The surface this nanobody covered on pyruvate dehydrogenase protein X component was made of a glycine- and serine-rich strand at the start of the chain, a neighboring hydrophobic strand, and nearby loops that included the chain's tail. Every structure and outcome here was computed, and none comes from a binding experiment.

The target sequence: GSSGSSGIKILMPSLSPTMEEGNIVKWLKKEGEAVSAGDALCEIETDKAVVTLDASDDGILAKIVVEEGSKNIRLGSLIGLIVEEGEDWKHVSGPSSG

The starting nanobody: QVQLQESGGGLVQPGGSLRLSCAASGLIISINIMSWYRQAPGKERELVATTNLPGGPPQYADSVKGRFTISRDNAKNTVSLQMNSLKPEDTAVYYCNLLDLSSERWSNYWGQGTQVTVSS

Co-folded model of the target and the binder:
Amino acid sequence: GSSGSSGIKILMPSLSPTMEEGNIVKWLKKEGEAVSAGDALCEIETDKAVVTLDASDDGILAKIVVEEGSKNIRLGSLIGLIVEEGEDWKHVSGPSSG
Amino acid sequence: QVQLQESGGGLVQPGGSLRLSCAASGLIISINIMSWYRQAPGKERELVATTNLPGGPPQYADSVKGRFTISRDNAKNTVSLQMNSLKPEDTAVYYCNLLDLSSERWSNYWGQGTQVTVSS
Repeated sequence: GSSGSSGIKILMPSLSPTMEEGNIVKWLKKEGEAVSAGDALCEIETDKAVVTLDASDDGILAKIVVEEGSKNIRLGSLIGLIVEEGEDWKHVSGPSSG
Repeated sequence: QVQLQESGGGLVQPGGSLRLSCAASGLIISINIMSWYRQAPGKERELVATTNLPGGPPQYADSVKGRFTISRDNAKNTVSLQMNSLKPEDTAVYYCNLLDLSSERWSNYWGQGTQVTVSS
């Protein structure tokens, strides 16, 4: 078999008109934690303010790609991975039933 | 469907070397991360080495740094793991993994595994 998990990407969003990059101040969810639409995922510092990035869908935060404290992360950069509900989050890098 | 095929496992004495190889087929690979994991009996599967995101340096588990080297041939869609100075603790099934980041959604894929046994 070659099939594993799947899900959605968390990308650095555009949070202000002048924003070219942002800093990850803090992750508000841990790897393995359930996520509901509207939940705050992390705090992003822009040139204007610190703003939360909210989840658009349900799932489980499977991997933090860009750690908190990271600076100068360009718009559109991958910062995290959310796995679909019911799939094994422990093995975003492992088999589904682990 | 993406298929991953590992090769190069076997039985080797402590201090020996092996080279694992993994070929990906059925996938147009543009943006992906290829990795090696291993799983010993009764233990959780663990990351050994990863190519990382494009432009980033390879990363390794502390237990294998300086002994293992991951390398990649994009033209052939293959990744290799050169394993030197092997120890009995390296005994495990080694799995190739591909994290496909080309699409709006991500997916990962696993090979069937190849056994590495380090024993005198």

Residues are numbered sequentially along each chain, not by an antibody scheme. Each trial altered the best design so far, called the template, and was compared with it.

## Trial 1: R105P

R105P, in the binder's CDR3 loop, ranked far lower than the starting design. The arginine had rested against target G7 and formed a salt bridge with target E84, whereas the variant could not be placed reliably. Proline removes the charge and restricts the backbone, and either effect may have mattered.

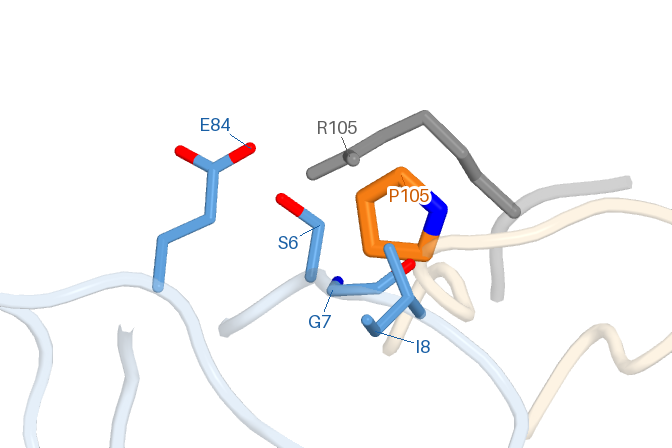
R105P laid onto the template's pose, with the old side chain in gray, the new one in orange and target S6, G7, I8 and E84 in blue. Here and below, any dashes link polar atoms that lie close in one sampled model; the discussion ignores those that don't recur across predictions.

## Trial 2: W106P

One position along, W106P also ranked far lower. The tryptophan had nestled among target S5 through K9, L81 through V83, and V92. It paired backbone to backbone with target G7 and hydrogen-bonded to the backbones of target I8 and I82. No dependable pose emerged with proline, which has neither the broad ring nor the backbone NH used in strand pairing.

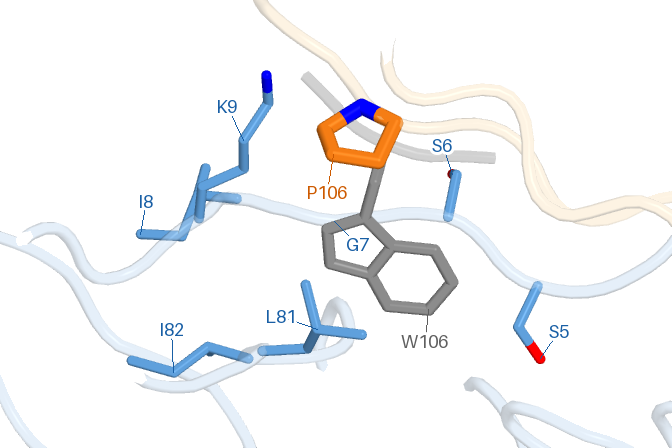
W106P laid onto the template's pose, among target S5 through K9, L81 and I82.

## Trial 3: L99W+L101R

The CDR3 pair L99W+L101R ranked much lower. Binder L99 had leaned on target L81, while binder L101 touched target L78 and hydrogen-bonded through its backbone to target K9. The variant's position was uncertain. Extra bulk and a positive charge may both suit this leucine patch poorly, though their effects were not separated.

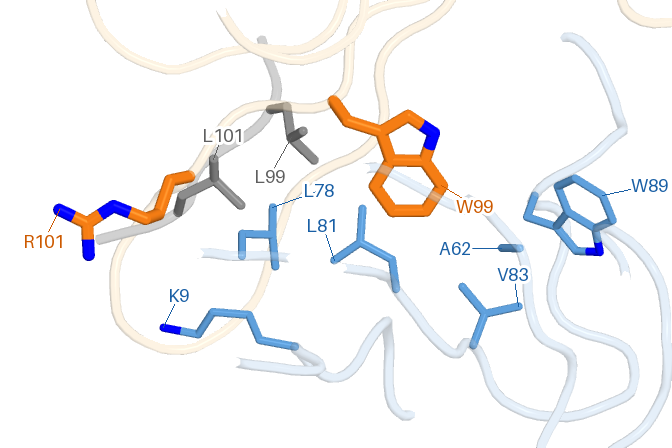
L99W+L101R near target K9, L78, L81 and V83.

## Trial 4: N108W

With N108W in CDR3, the design ranked far lower. The asparagine had paired its backbone with target G4 and S5 and made a further hydrogen bond to the S5 backbone. Tryptophan gave no trustworthy pose, perhaps because a large ring cannot stand in for a small amide so close to the target's main chain.

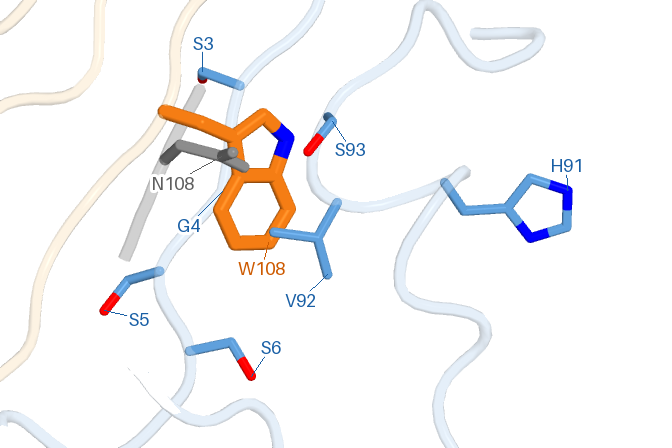
N108W beside target S3 through S6 and H91 through S93.

## Trial 5: L99F+N108R

Combining L99F+N108R again gave a far lower rank. In the template, these positions met target L81 and the G4–S5 backbone, respectively, but their new contacts could not be established. Both replacements are larger, so crowding is plausible, although neither can be blamed individually.

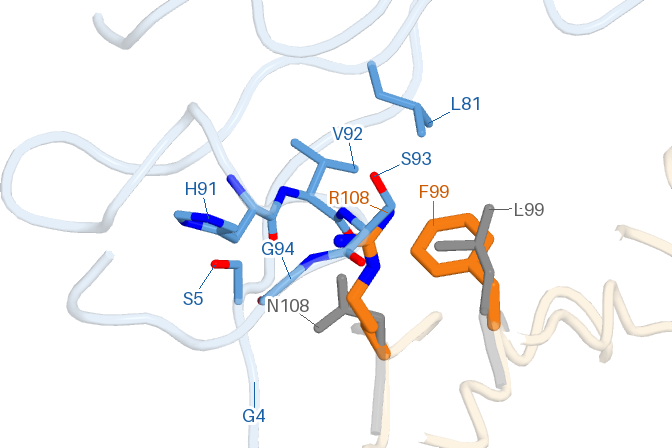
L99F+N108R laid onto the template's pose, near target G4, S5, L81 and H91 through G94.

## Trial 6: L99M+L101I

L99M+L101I ranked far lower as well. Both side chains remained hydrophobic, yet the leucine contacts with target L81 and L78 gave way to an unresolved pose. This suggested that shape mattered along with oiliness at one or both positions.

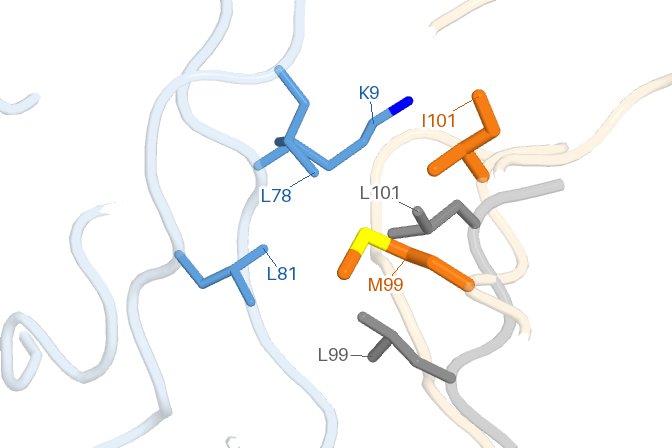
L99M+L101I with target K9, L78 and L81.

## Trial 7: L101T

The single change L101T ranked much lower. Leucine had touched target L78 and held target K9 through its backbone, while the threonine variant found no convincing placement. Threonine is shorter, more polar and, like isoleucine, branched next to the backbone, so it may have fitted this spot poorly.

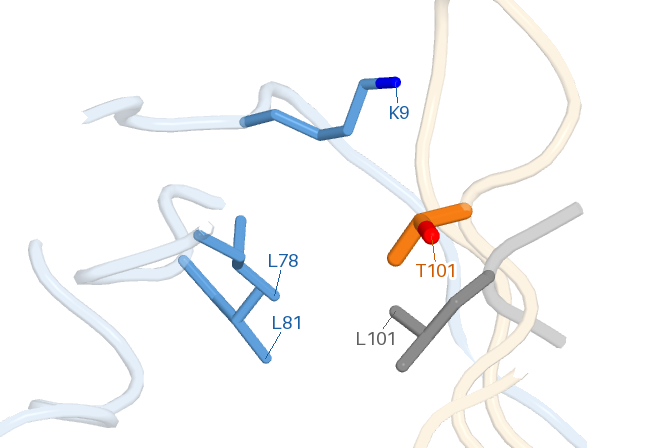
L101T beside target K9, L78 and L81.

## Trial 8: E104Y+W106F

Changing CDR3 by E104Y+W106F left the design ranked far lower. Binder E104 had only grazed target K9, whereas binder W106 had engaged both target strands. With no reliable pose to inspect, loss of the tryptophan was the likelier cause, but this trial did not isolate it.

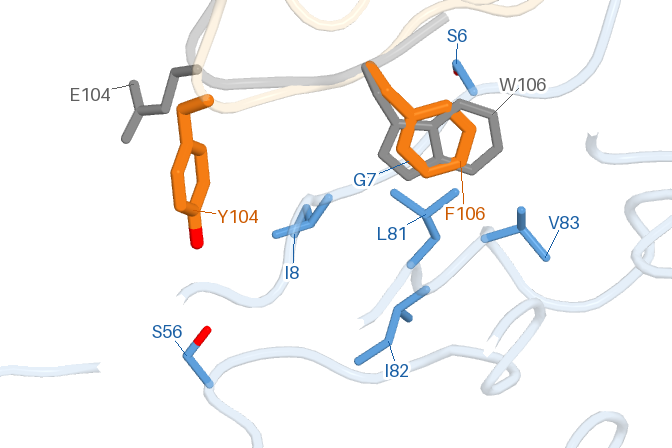
E104Y+W106F with target S6 through I8, S56 and L81 through V83.

## Trial 9: S103A

S103A, in CDR3, ranked higher and became the template. The position's hydrogen bond to target K9 came from the binder's backbone, so it survived removal of the serine hydroxyl. Elsewhere, binder I33 in CDR1 gained contact with target G94 and P95. Alanine may have let the nanobody settle differently, but the local contacts did not explain the gain.

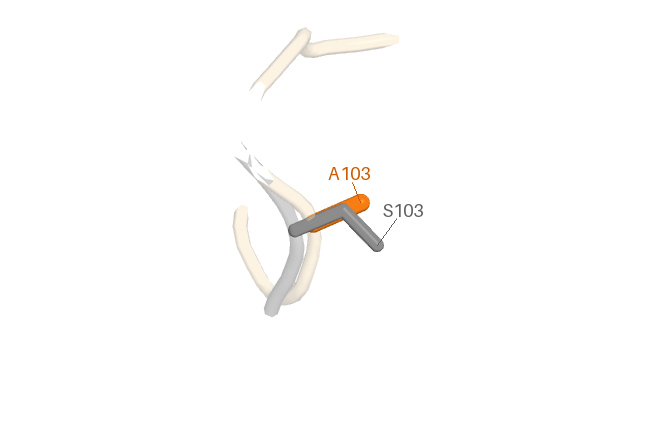
S103A, with no target residue close enough to be drawn.

## Trial 10: W106Y+N108S

Against the new template, W106Y+N108S ranked far lower. Binder W106 had bridged the two target strands, and binder N108 had hydrogen-bonded to target G4, S5 and, in this template, H91. The variant could not be positioned with confidence. Keeping one residue aromatic and the other polar was apparently not enough.

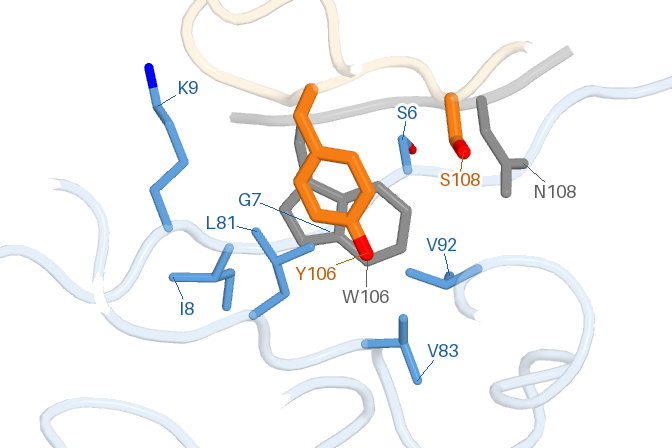
W106Y+N108S among target S6 through K9, L81, V83 and V92.

## Trial 11: G56R+A103S

G56R+A103S ranked lower. In CDR2, glycine had made no consistent contact, and arginine only brushed target V65, V66 and P95. The restored serine kept the backbone bond to target K9, but binder I33 lost touch with target G94, and binder Y37 lost its hydrogen bond to target S93. That was consistent with undoing trial 9, though the arginine may have contributed.

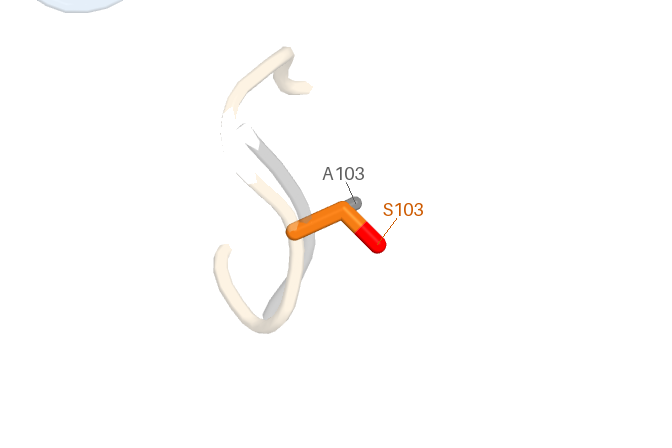
A103S, with no target residue near enough to appear.

## Trial 12: S107D

The CDR3 change S107D ranked far lower. Serine had made only glancing contact with target S5 and S6, and the variant had no credible pose. Such light contact did not explain the drop. Aspartate generally favors strands poorly and might have disturbed the backbone pairing on either side.

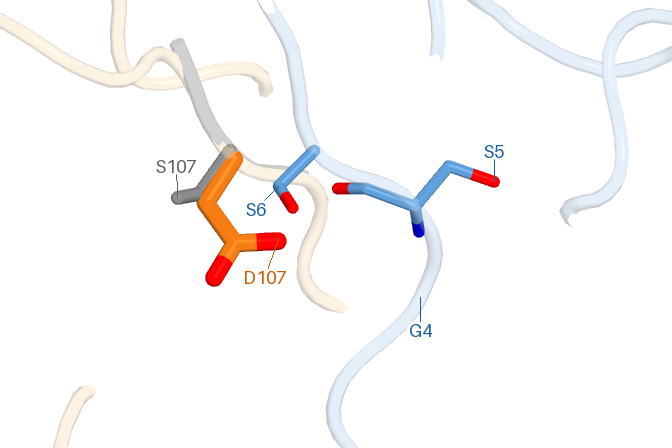
S107D laid onto the template's pose, beside target G4, S5 and S6.

## Trial 13: W106G

A far lower rank followed W106G. Glycine removed the entire side chain that had sat among target I8, L81, I82 and V83, and the complex could no longer be modelled reliably. An unfilled hydrophobic site and a floppier loop are both plausible reasons.

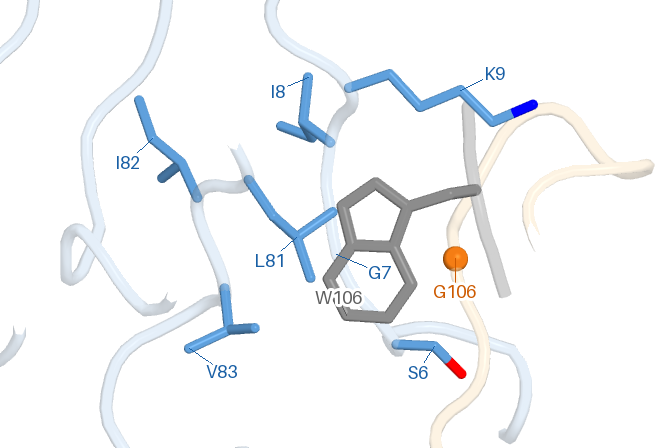
W106G with target S6 through K9 and L81 through V83.

## Trial 14: W106F

On its own, W106F ranked far lower. Phenylalanine kept most of the tryptophan's neighbors and the backbone pairing with target G7. However, it lost contact with target S5 and the hydrogen bonds to the backbones of target I8 and I82, while binder N108 lost a bond to the target S5 backbone. The site therefore seemed to favor tryptophan's larger ring and its NH donor over aromatic character alone.

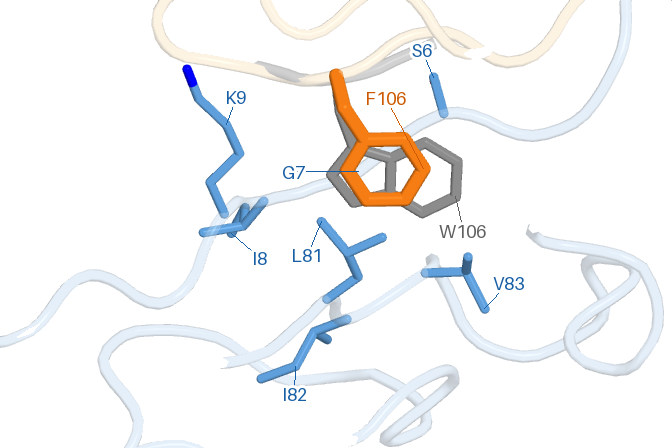
W106F among target S6 through K9 and L81 through V83.

## Trial 15: Q59T+Y109Q

Q59T+Y109Q ranked higher, and both changes joined S103A in the template. In CDR2, Q59 had touched target S96 and hydrogen-bonded to its backbone, whereas threonine only skimmed it. In CDR3, Y109 had lain against target S3, while glutamine lightly met target S2 and G4.

Meanwhile, binder N52 took up contact with target S96 and a bond to its backbone, and binder S107 settled against target S6, although binder N108 lost its bond to target H91. The benefit may have come from this rearrangement, and neither change can be credited alone.

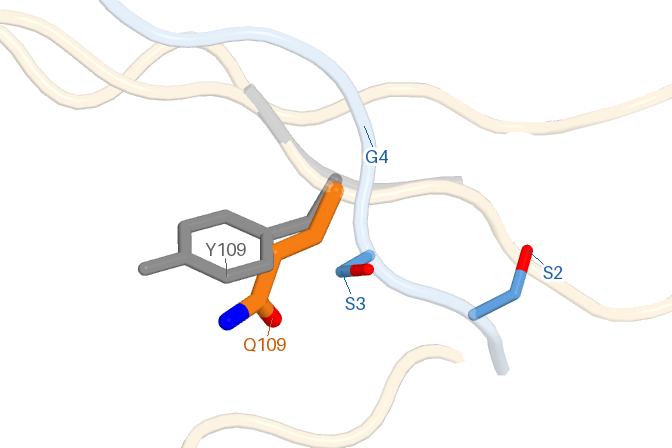
Y109Q beside target S2, S3 and G4.

## Trial 16: L101T

Repeated on the updated template, L101T again ranked far lower. Threonine kept the backbone bond to target K9 and the contact with target L78, but no longer reached target P95 as leucine had. The pose shifted, separating binder I33 from target P95 and breaking hydrogen bonds from binder S35 to target S93 and binder Y37 to the target H91 backbone. Leucine's reach may have helped hold the target's tail in place.

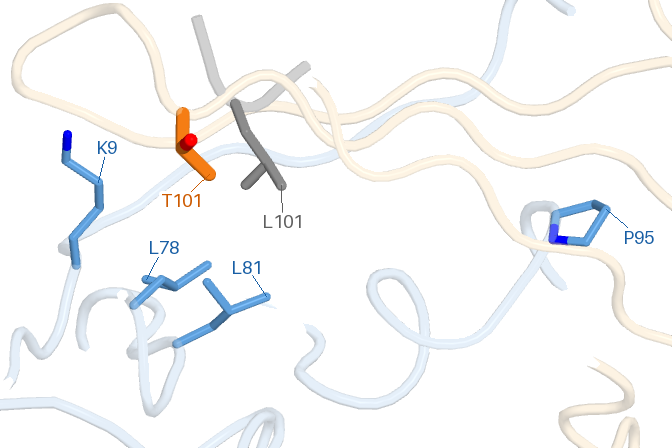
L101T with target K9, L78, L81 and P95.

## Trial 17: S102R

With S102R in CDR3, the design ranked much lower. Serine had just grazed target K9, arginine found no stable partner, and binder L53 lost contact with target P95. Repulsion between the arginine and target K9 is possible, but the contacts did not account for so large a fall.

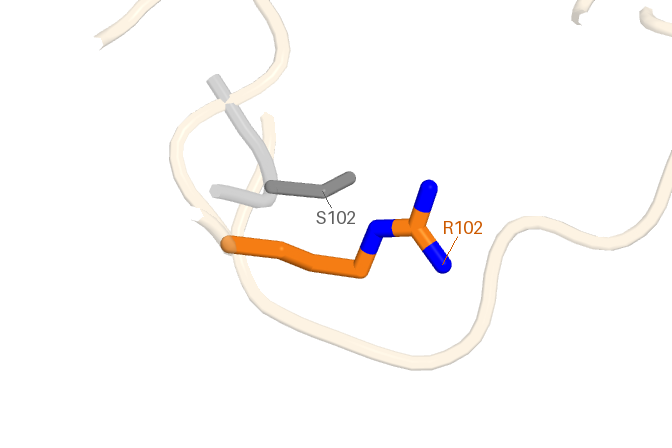
S102R, with no target residue within drawing range.

## Trial 18: I33P

I33P, in CDR1, ranked lower. Proline lay against target G94 and P95 just as isoleucine had, and binder N108 even regained its bond to the target H91 backbone. The contacts left the result unexplained, though proline may have strained the binder's own backbone.

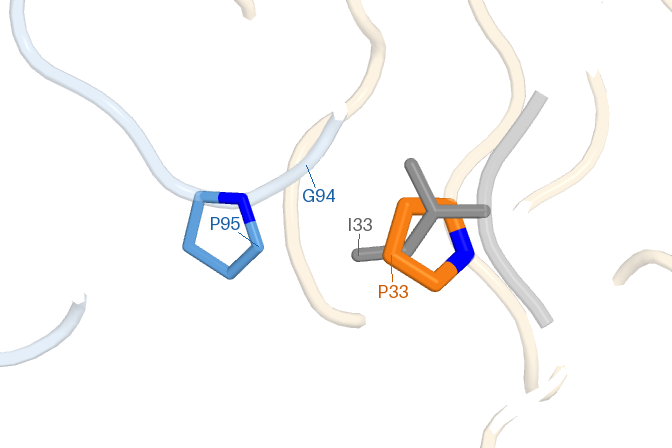
I33P beside target G94 and P95.

## What the predictions favor

The best design carried S103A+Q59T+Y109Q. It ranked far higher than the start and had a confidently predicted interface.

Its sequence: QVQLQESGGGLVQPGGSLRLSCAASGLIISINIMSWYRQAPGKERELVATTNLPGGPPTYADSVKGRFTISRDNAKNTVSLQMNSLKPEDTAVYYCNLLDLSAERWSNQWGQGTQVTVSS

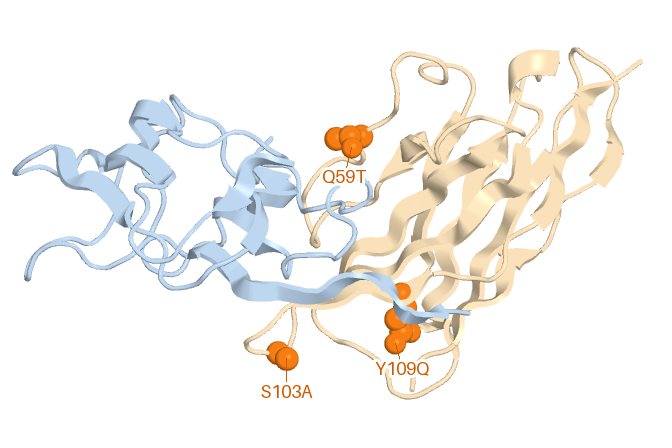
The whole final complex, with the target in pale blue, the binder in pale orange and the side chains changed by S103A+Q59T+Y109Q as orange spheres.

The predictions favor a binder that pairs with the target's first strand, using the backbones of W106, N108 and W110 against target G7, G4–S5 and S2. At binder position 106 they favor tryptophan, which supplied both hydrophobic bulk and hydrogen bonding. Around it, they favor leucines at 99 and 101 against target L81 and L78, arginine at 105 facing target E84, and a compact asparagine at 108. The case for L99 is less direct, since it was never changed alone.

The target's tail, from K90 to S96, formed the other part of the modelled interface. Binder I33 and L53 supplied hydrophobic contact, S35, Y37, R45 and N52 made hydrogen bonds, and E44 formed a salt bridge with target K90. Both glycine- and serine-rich ends of the target resemble cloning linkers, so contacts there may not carry over to the natural protein.

The predicted gains came from smaller side chains at the interface's margins: alanine at binder position 103, and threonine at 59 together with glutamine at 109. The predictions argue against replacing binder W106 or shortening L101, and against proline at 33 or 105, arginine at 102, aspartate at 107 and a bulky residue at 108.